Binder edits against a histidine triad nucleotide-binding protein

A loop phenylalanine next to a glutamate marks the binding site on the target, the histidine triad nucleotide-binding protein of Nakamurella antarctica. All structures and binding effects described here are computed, and none has been tested experimentally.

Target sequence: MSVEEREFCVFCAIAAGDLPADIVSRSDDVLAFRDLAPKAPTHILLIPTEHYANAAELACARPATAAQLISMAASIAAEEGVGDGYRLIFNTGEKGGQTVFHAHLHLLAGRGMPGF

Starting 94-residue minibinder: MKLLKKLRMILNGVEYTAEAYEEGQYIIFLVRGRRTVFKLLYDKIKDEVIILVPEEGPIPPEELDYSNSIVVRTSAETMLKYLKKHGAIIEEVQ

Folding the sequences together gives this model.
Amino acid sequence: MSVEEREFCVFCAIAAGDLPADIVSRSDDVLAFRDLAPKAPTHILLIPTEHYANAAELACARPATAAQLISMAASIAAEEGVGDGYRLIFNTGEKGGQTVFHAHLHLLAGRGMPGF
Amino acid sequence: MKLLKKLRMILNGVEYTAEAYEEGQYIIFLVRGRRTVFKLLYDKIKDEVIILVPEEGPIPPEELDYSNSIVVRTSAETMLKYLKKHGAIIEEVQ
Repeated sequence: MSVEEREFCVFCAIAAGDLPADIVSRSDDVLAFRDLAPKAPTHILLIPTEHYANAAELACARPATAAQLISMAASIAAEEGVGDGYRLIFNTGEKGGQTVFHAHLHLLAGRGMPGF
Repeated sequence: MKLLKKLRMILNGVEYTAEAYEEGQYIIFLVRGRRTVFKLLYDKIKDEVIILVPEEGPIPPEELDYSNSIVVRTSAETMLKYLKKHGAIIEEVQ
């Protein structure tokens, strides 16, 4: 394995159960947990349990897992009482605002959000 | 903020450099690997650790903007278990 593959990834540590998170839902391939610095009343992060750098790489390698991020997010939105309006965001690359280079989906809801 | 020491760290066979600073009740570790940058805040009073993972880049850890970081809060005990599980070696650098 390369040095980059072995470097610390906080999301890998959460997925392995090595570091704590406020877990909302889990399957074999996907984990959802609350963002501790939320940008909306509901702010949940959804990740593949396997490490892929971004959503595009995830979708190419594991299309079923990429779809599961979205379907789990929709189920969580319903359970959170925000099924009537939420936003799903993938940030890609530093210029796209990606903070951790492990693919993650932001579920944001619970307030009005301006359109594009 | 006062520099206490410089550290060489190995975790999961990967080498990191770190600088430890003291500020009030916190000891702050600014950690850099080949690609990975993060900040650890050890709260000396609560015996807790906060991990902040900022947007990455070739920028030194002390110059990064941590305001939009991914945050993990844990106990010192849990952090030590993680370090032991991953074969942590930490040495002062003179």

The binder's strands and loops meet target R6, E7 and F8 and the nonpolar target residues V10, F11, P20 and L36. A binder helix also reaches target F8, along with D18 and L19. The starting design is the first lead, and each mutant is made from the current lead.

(1) The Y16→K, T36→I, F38→A, V53→L mutant is predicted to bind far more weakly than the current lead. Among these strand positions, K16 loses the hydrogen bond to the target F8 backbone and A38 loses contact with that residue. I36 trades hydrogen bonds to target E7 for contact with F8, L53 keeps its partners, and the binder shifts. A looser hold on this target loop is a plausible cause.

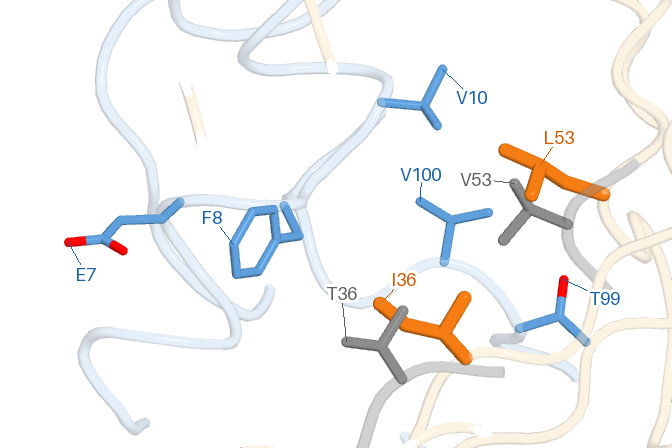
V53→L and T36→I near target E7, F8, V10 and V100, with old side chains gray, new ones orange and target residues blue. In every panel, a dashed line is a polar contact in that particular model; the discussion ignores those that don't recur across predictions.

(2) Predicted binding with E56→Y and V72→I worsens. Loop residue 56 leaves target F101 and only grazes G97 and T99. The larger strand residue I72 reaches target I14 as well as V10, but the added nonpolar contact brings no net benefit.

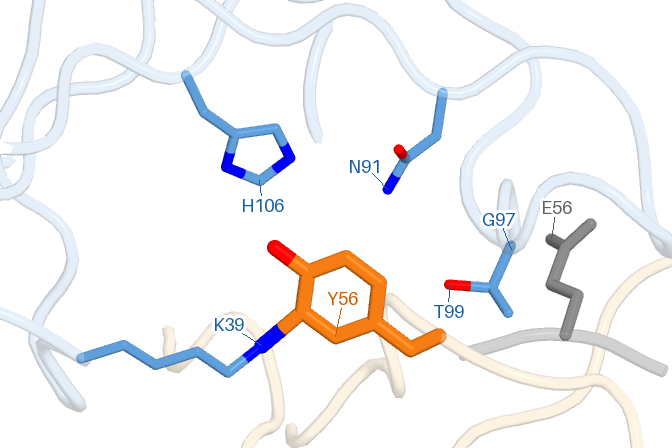
E56→Y near target K39, G97 and T99, with the old binder laid onto the new pose.

(3) Together, R35→F, E56→M and K85→I are expected to be neutral for binding. In the binder's loops, F35 lies against target V3, E4 and E7, and M56 stays on target F101. Helix residue 85 loses its salt bridge to target D18, so gain and loss may cancel. The edits are not kept.

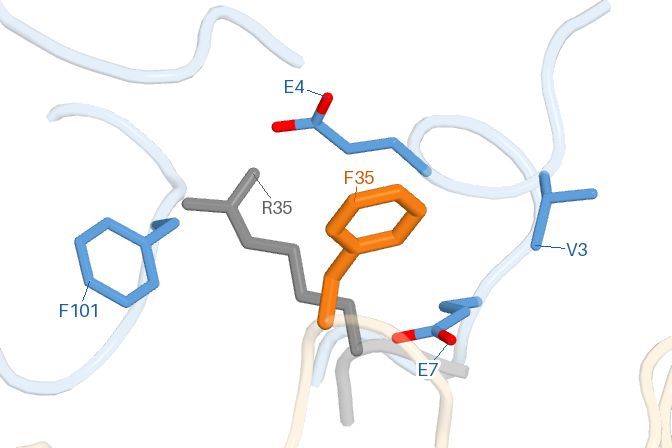
R35→F near target V3, E4, E7 and F101.

(4) The E56→K, V71→T, Y82→R mutant is expected to bind far more weakly. It cannot be placed reliably on the target, so its contacts are unknown. In the lead, helix residue Y82 spans target F8, A13, D18 and L19, and strand residue V71 meets target L36. These mostly nonpolar surfaces may suit the more polar replacements poorly.

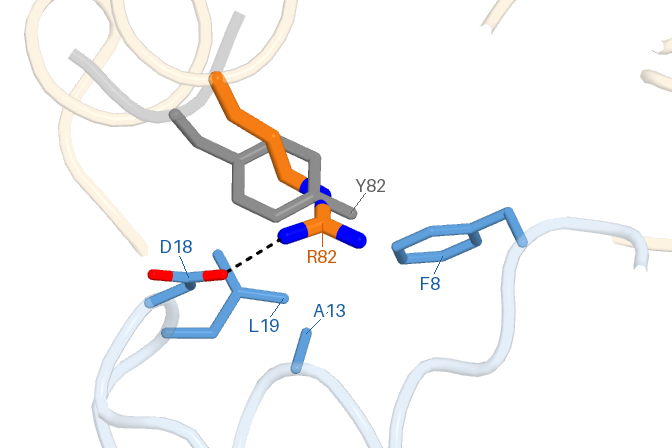
Y82→R with target F8, A13, D18 and L19.

(5) Modeled binding with R34→H and Y82→H declines. The smaller H82 ring retains target F8 and L19 but no longer covers A13 or D18. Loop residue H34 adds contact with target V3 and E4, while the binder shifts and its V53 leaves target V10. Poorer nonpolar coverage may be responsible.

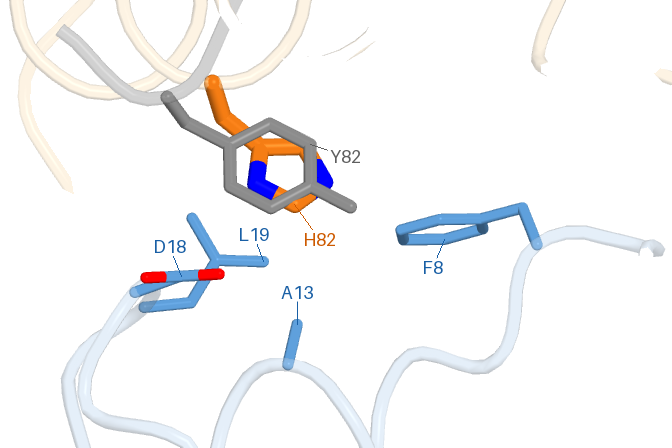
Y82→H beside target F8, A13, D18 and L19.

(6) The combination V53→I, T78→S and Y82→W is predicted to be very detrimental to binding. Despite its size, W82 keeps only target F8 and D18. I53 loses target V100, helix residue 78 gives up marginal contacts, and the binder moves. Shape appears to matter more than bulk here.

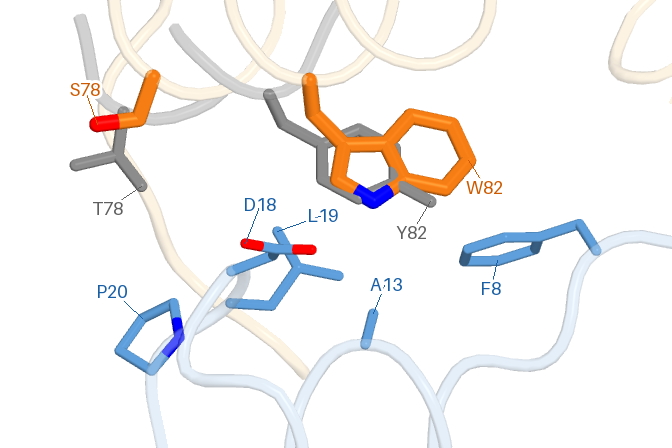
Y82→W and T78→S near target F8, A13, D18, L19 and P20.

(7) The G13→W, R35→N, I51→W mutant is expected to bind more weakly than the current lead. N35 preserves the backbone hydrogen bond to target E7, and strand residue W51 fills in against target F8 and L19. W13 meets target E5 but loses the backbone bond to target R6, perhaps because this binder loop needs glycine's flexibility.

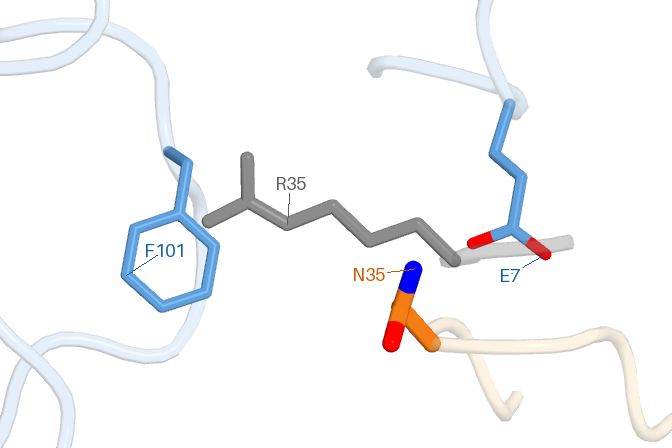
R35→N near target E7 and F101.

(8) Computed binding with V14→D and E56→L worsens sharply. Strand residue V14 rests against target V3, R6 and E7, whereas D14 retains only E7, bonding to its backbone. L56 adds contact with target E94. Replacing a nonpolar contact with a carboxylate beside a glutamate probably carries a cost.

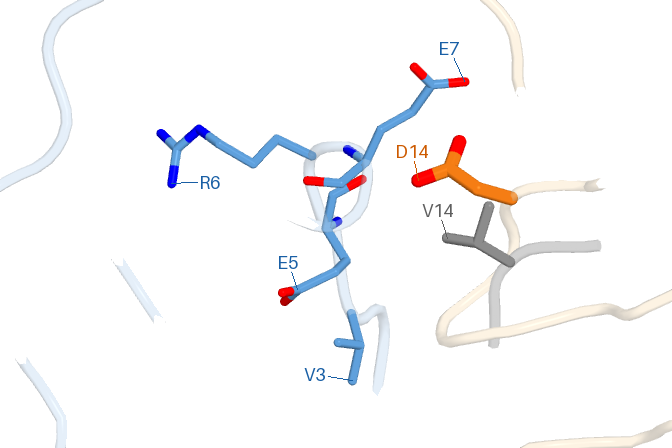
V14→D near target V3, E5, R6 and E7.

(9) N12→L, V71→A and Y82→K are, as a set, expected to be highly unfavorable for binding. No dependable bound arrangement emerges. The edits alter a loop residue whose backbone bonds to target R6, shorten the side chain on target L36 and remove the ring beside target F8. Any of these could contribute.

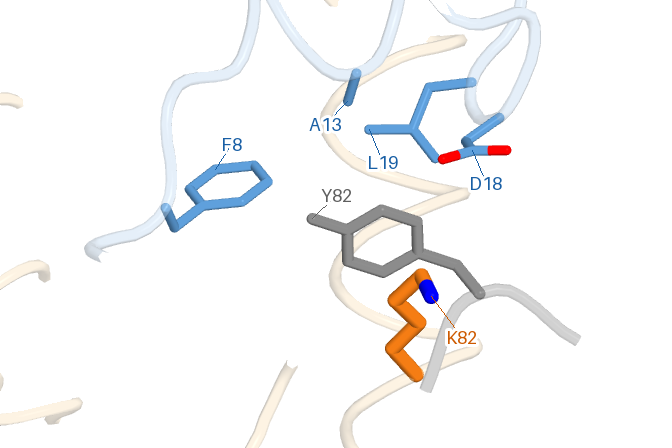
Y82→K near target F8, A13, D18 and L19, with the mutant laid onto the earlier design's pose.

(10) The Y16→D, R35→K, I70→L mutant is predicted to bind much more weakly. D16 forfeits the bond to the target F8 backbone and sits near target E7, where repulsion is plausible. As the binder shifts, strand residue 70 moves from target F11 and V100 to L36 and A37, and K35 touches target F101.

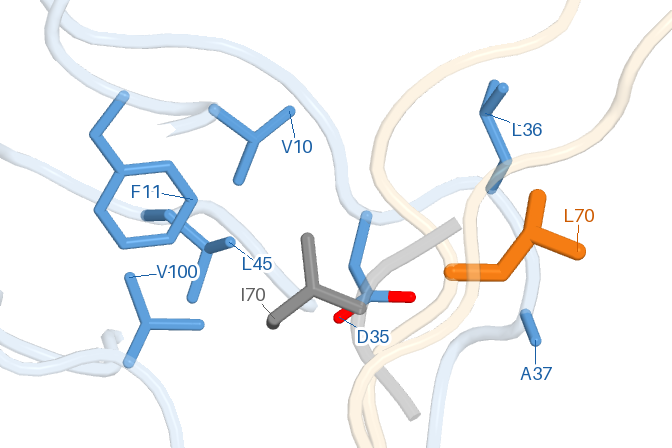
I70→L among target F11, L36, A37 and V100.

(11) Predicted binding with V72→F and R73→A falls steeply. F72 extends beyond target V10 to F11, I14 and F33, while its strand neighbor 73 stays peripheral. Binder H86 loses its hydrogen bond to target D18, and binder E56 leaves target F101. The ring may be too bulky, though the contacts do not clearly explain so large a drop.

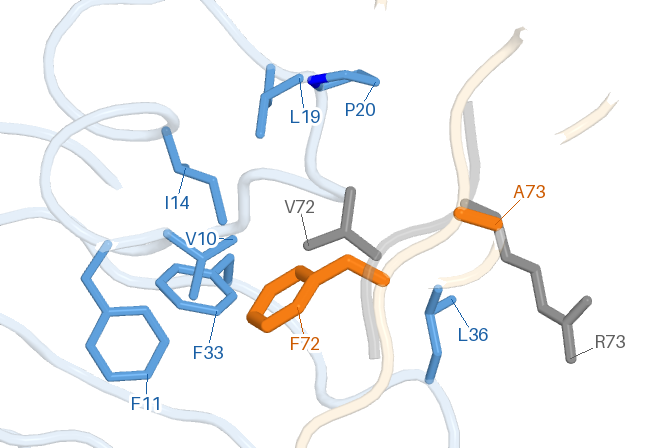
V72→F and R73→A near target V10, F11, I14, F33 and L36.

(12) The pair V14→G and R35→H is predicted to be very harmful to binding. H35 keeps the backbone bond to target E7 and also leans against that residue. G14, lacking a side chain, loses target V3, R6 and E7, which suggests again that position 14 needs nonpolar bulk.

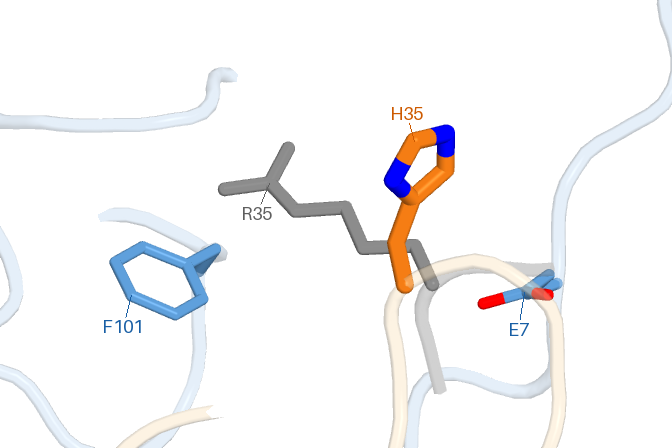
R35→H near target E7 and F101.

(13) The G33→R, E55→K mutant is predicted to bind more strongly than the current lead. Strand residue R33 forms a salt bridge with target E7, which glycine hardly reaches. Loop residue 55, formerly resting on target T99, now pairs with target D35 and hydrogen-bonds to A37 and T99. Binder residues 34 to 36 lose their backbone bonds to target E7, but charge complementarity seems to outweigh this. The mutant becomes the lead.

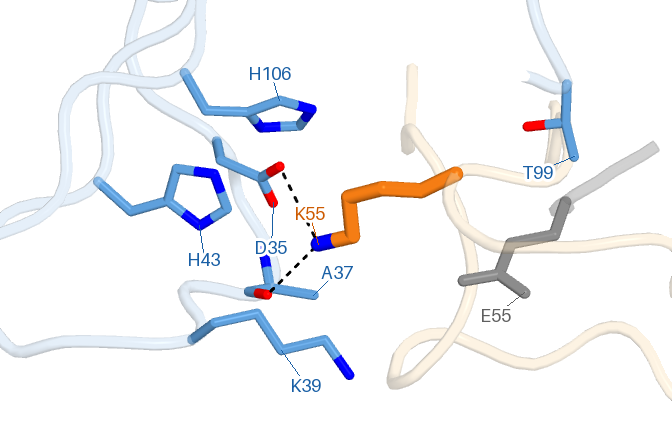
E55→K near target D35, A37, T99 and H106, with the old binder laid onto the new pose.

(14) Modeled binding with Y16→H, R33→W, V53→I and P54→A deteriorates greatly. The placement is too uncertain to assign contacts. Tryptophan cannot keep the salt bridge to target E7, and histidine may be too short to reach the target F8 backbone. The other strand edits, facing target V10 and T99, could also matter.

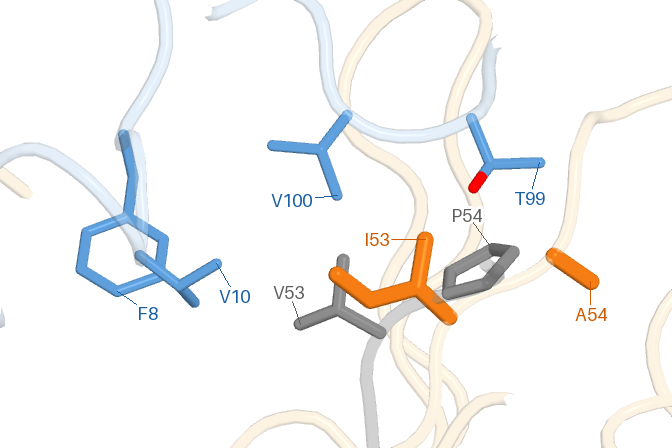
V53→I and P54→A with target F8, V10, T99 and V100.

(15) V14→I, F38→I, K55→R and R73→Y together are expected to leave binding about the same. I14 still covers target R6 and E7, I38 meets target F8, and R55 pairs with target D35, although near the like charge of target K39. Y73 takes over target L36 from binder V71. Largely conserved chemistry may explain the tie, and the lead stays.

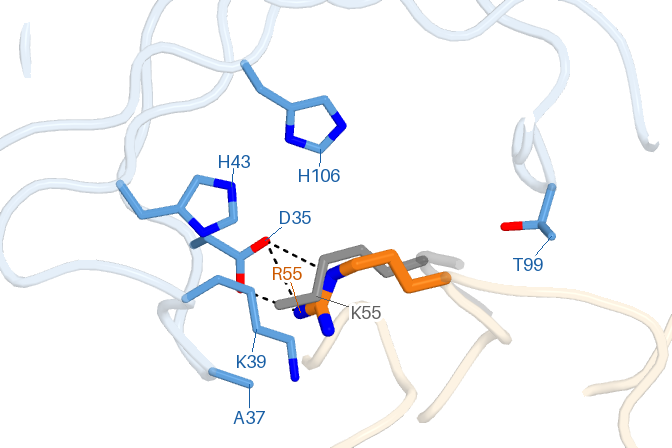
K55→R near target D35, A37, K39 and T99.

(16) The L11→E, E56→L, Y66→R, V71→G mutant is expected to bind far more weakly. No trustworthy complex results. In the lead, strand residue L11 touches target F8, E56 forms a salt bridge with target K39, Y66 grazes target A37 and V71 meets target L36. A new charge beside the phenyl ring and the loss of pairing and packing are possible causes.

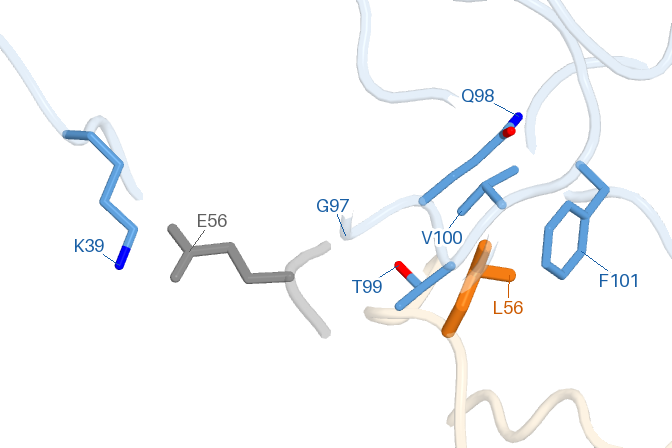
E56→L near target K39, T99 and F101, with the mutant laid onto the earlier design's pose.

(17) Computed binding with I27→T, R34→K, F38→M and P58→N improves. Of the new residues, only M38 contacts the target steadily, and its flexible side chain may fit target F8 better than a ring does. Binder H86 also regains its bond to target D18. The contacts do not single out a cause, and all four edits carry forward.

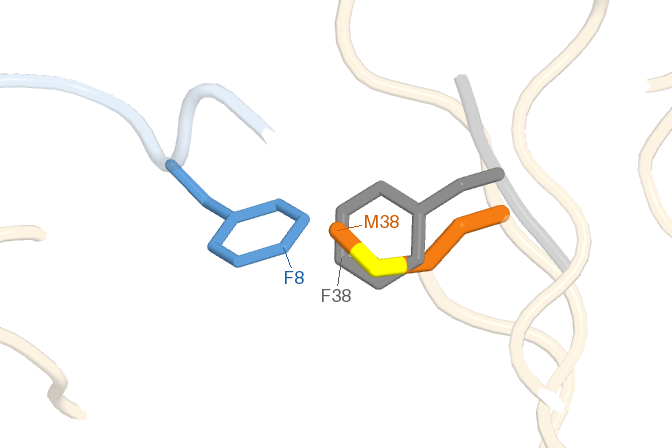
F38→M beside target F8.

(18) R35→K with Y82→N is predicted to be strongly detrimental relative to the current lead. K35 gains a salt bridge to target E94. N82 bonds to the target D18 backbone but abandons F8, A13 and L19, and binder H86 loses its bond to D18. A small polar side chain apparently cannot replace the ring's broad surface.

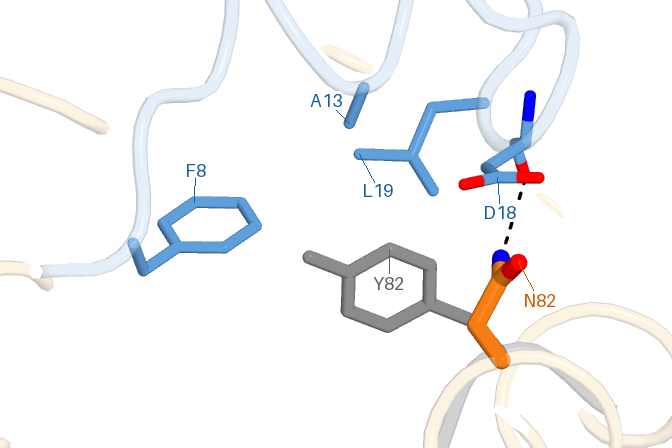
Y82→N beside target F8, A13, D18 and L19.

(19) The Q25→H, R35→E, R73→I mutant is expected to show stronger binding. I73 settles against target L36, which arginine only brushes, a plausible hydrophobic gain. H25 and E35 make no lasting target contact, while binder N12 gains hydrogen bonds to target R6. The edits are kept, though their separate contributions are unknown.

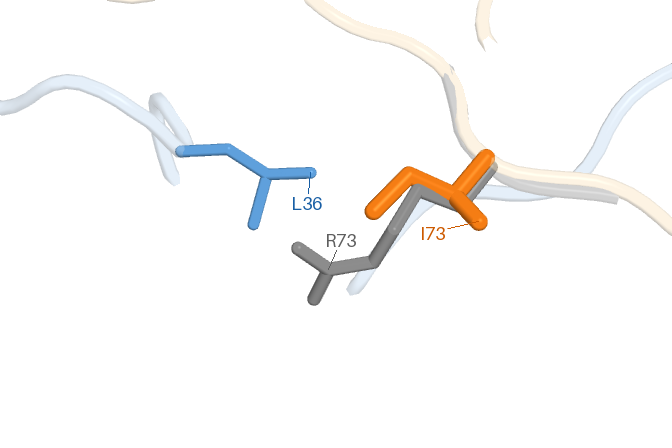
R73→I beside target L36.

Mutant 19 is the best design overall, with a confidently modeled interface and far better predicted binding than the start. It carries Q25→H, I27→T, G33→R, R34→K, R35→E, F38→M, E55→K, P58→N and R73→I.

Final sequence: MKLLKKLRMILNGVEYTAEAYEEGHYTIFLVRRKETVMKLLYDKIKDEVIILVPKEGNIPPEELDYSNSIVVITSAETMLKYLKKHGAIIEEVQ

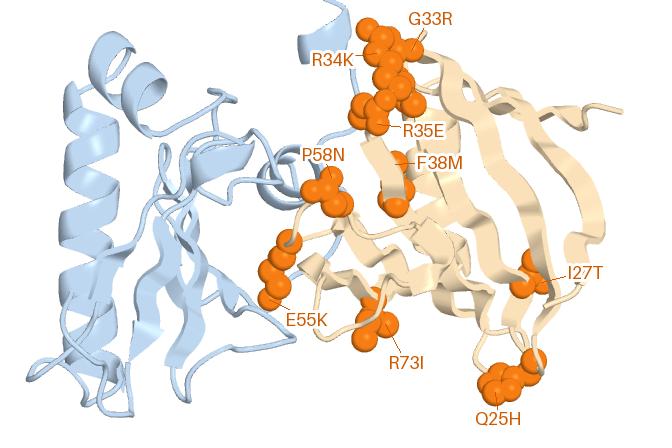
The final complex, with the target pale blue, the binder pale orange and side chains that differ from the start as orange spheres.

Because every mutant combines edits, preferences at single positions are inferences. The predictions favor surrounding target F8 with binder L11, a sizable nonpolar residue such as methionine at 38, and Y82, while Y16 bonds to its backbone. They favor positive side chains at binder positions 33 and 55, opposite target E7 and D35; the salt bridge from K85 to target D18 appears more dispensable. Aliphatic residues suit binder positions 14, 53 and 70 to 73, and the N12 and G13 loop holds target R6.

The predictions disfavor mutants that replace either of those tyrosines, strip the side chain from 14 or 71, enlarge V53 or V72, or place acidic residues at 11, 14 or 16, close to target E7 and F8.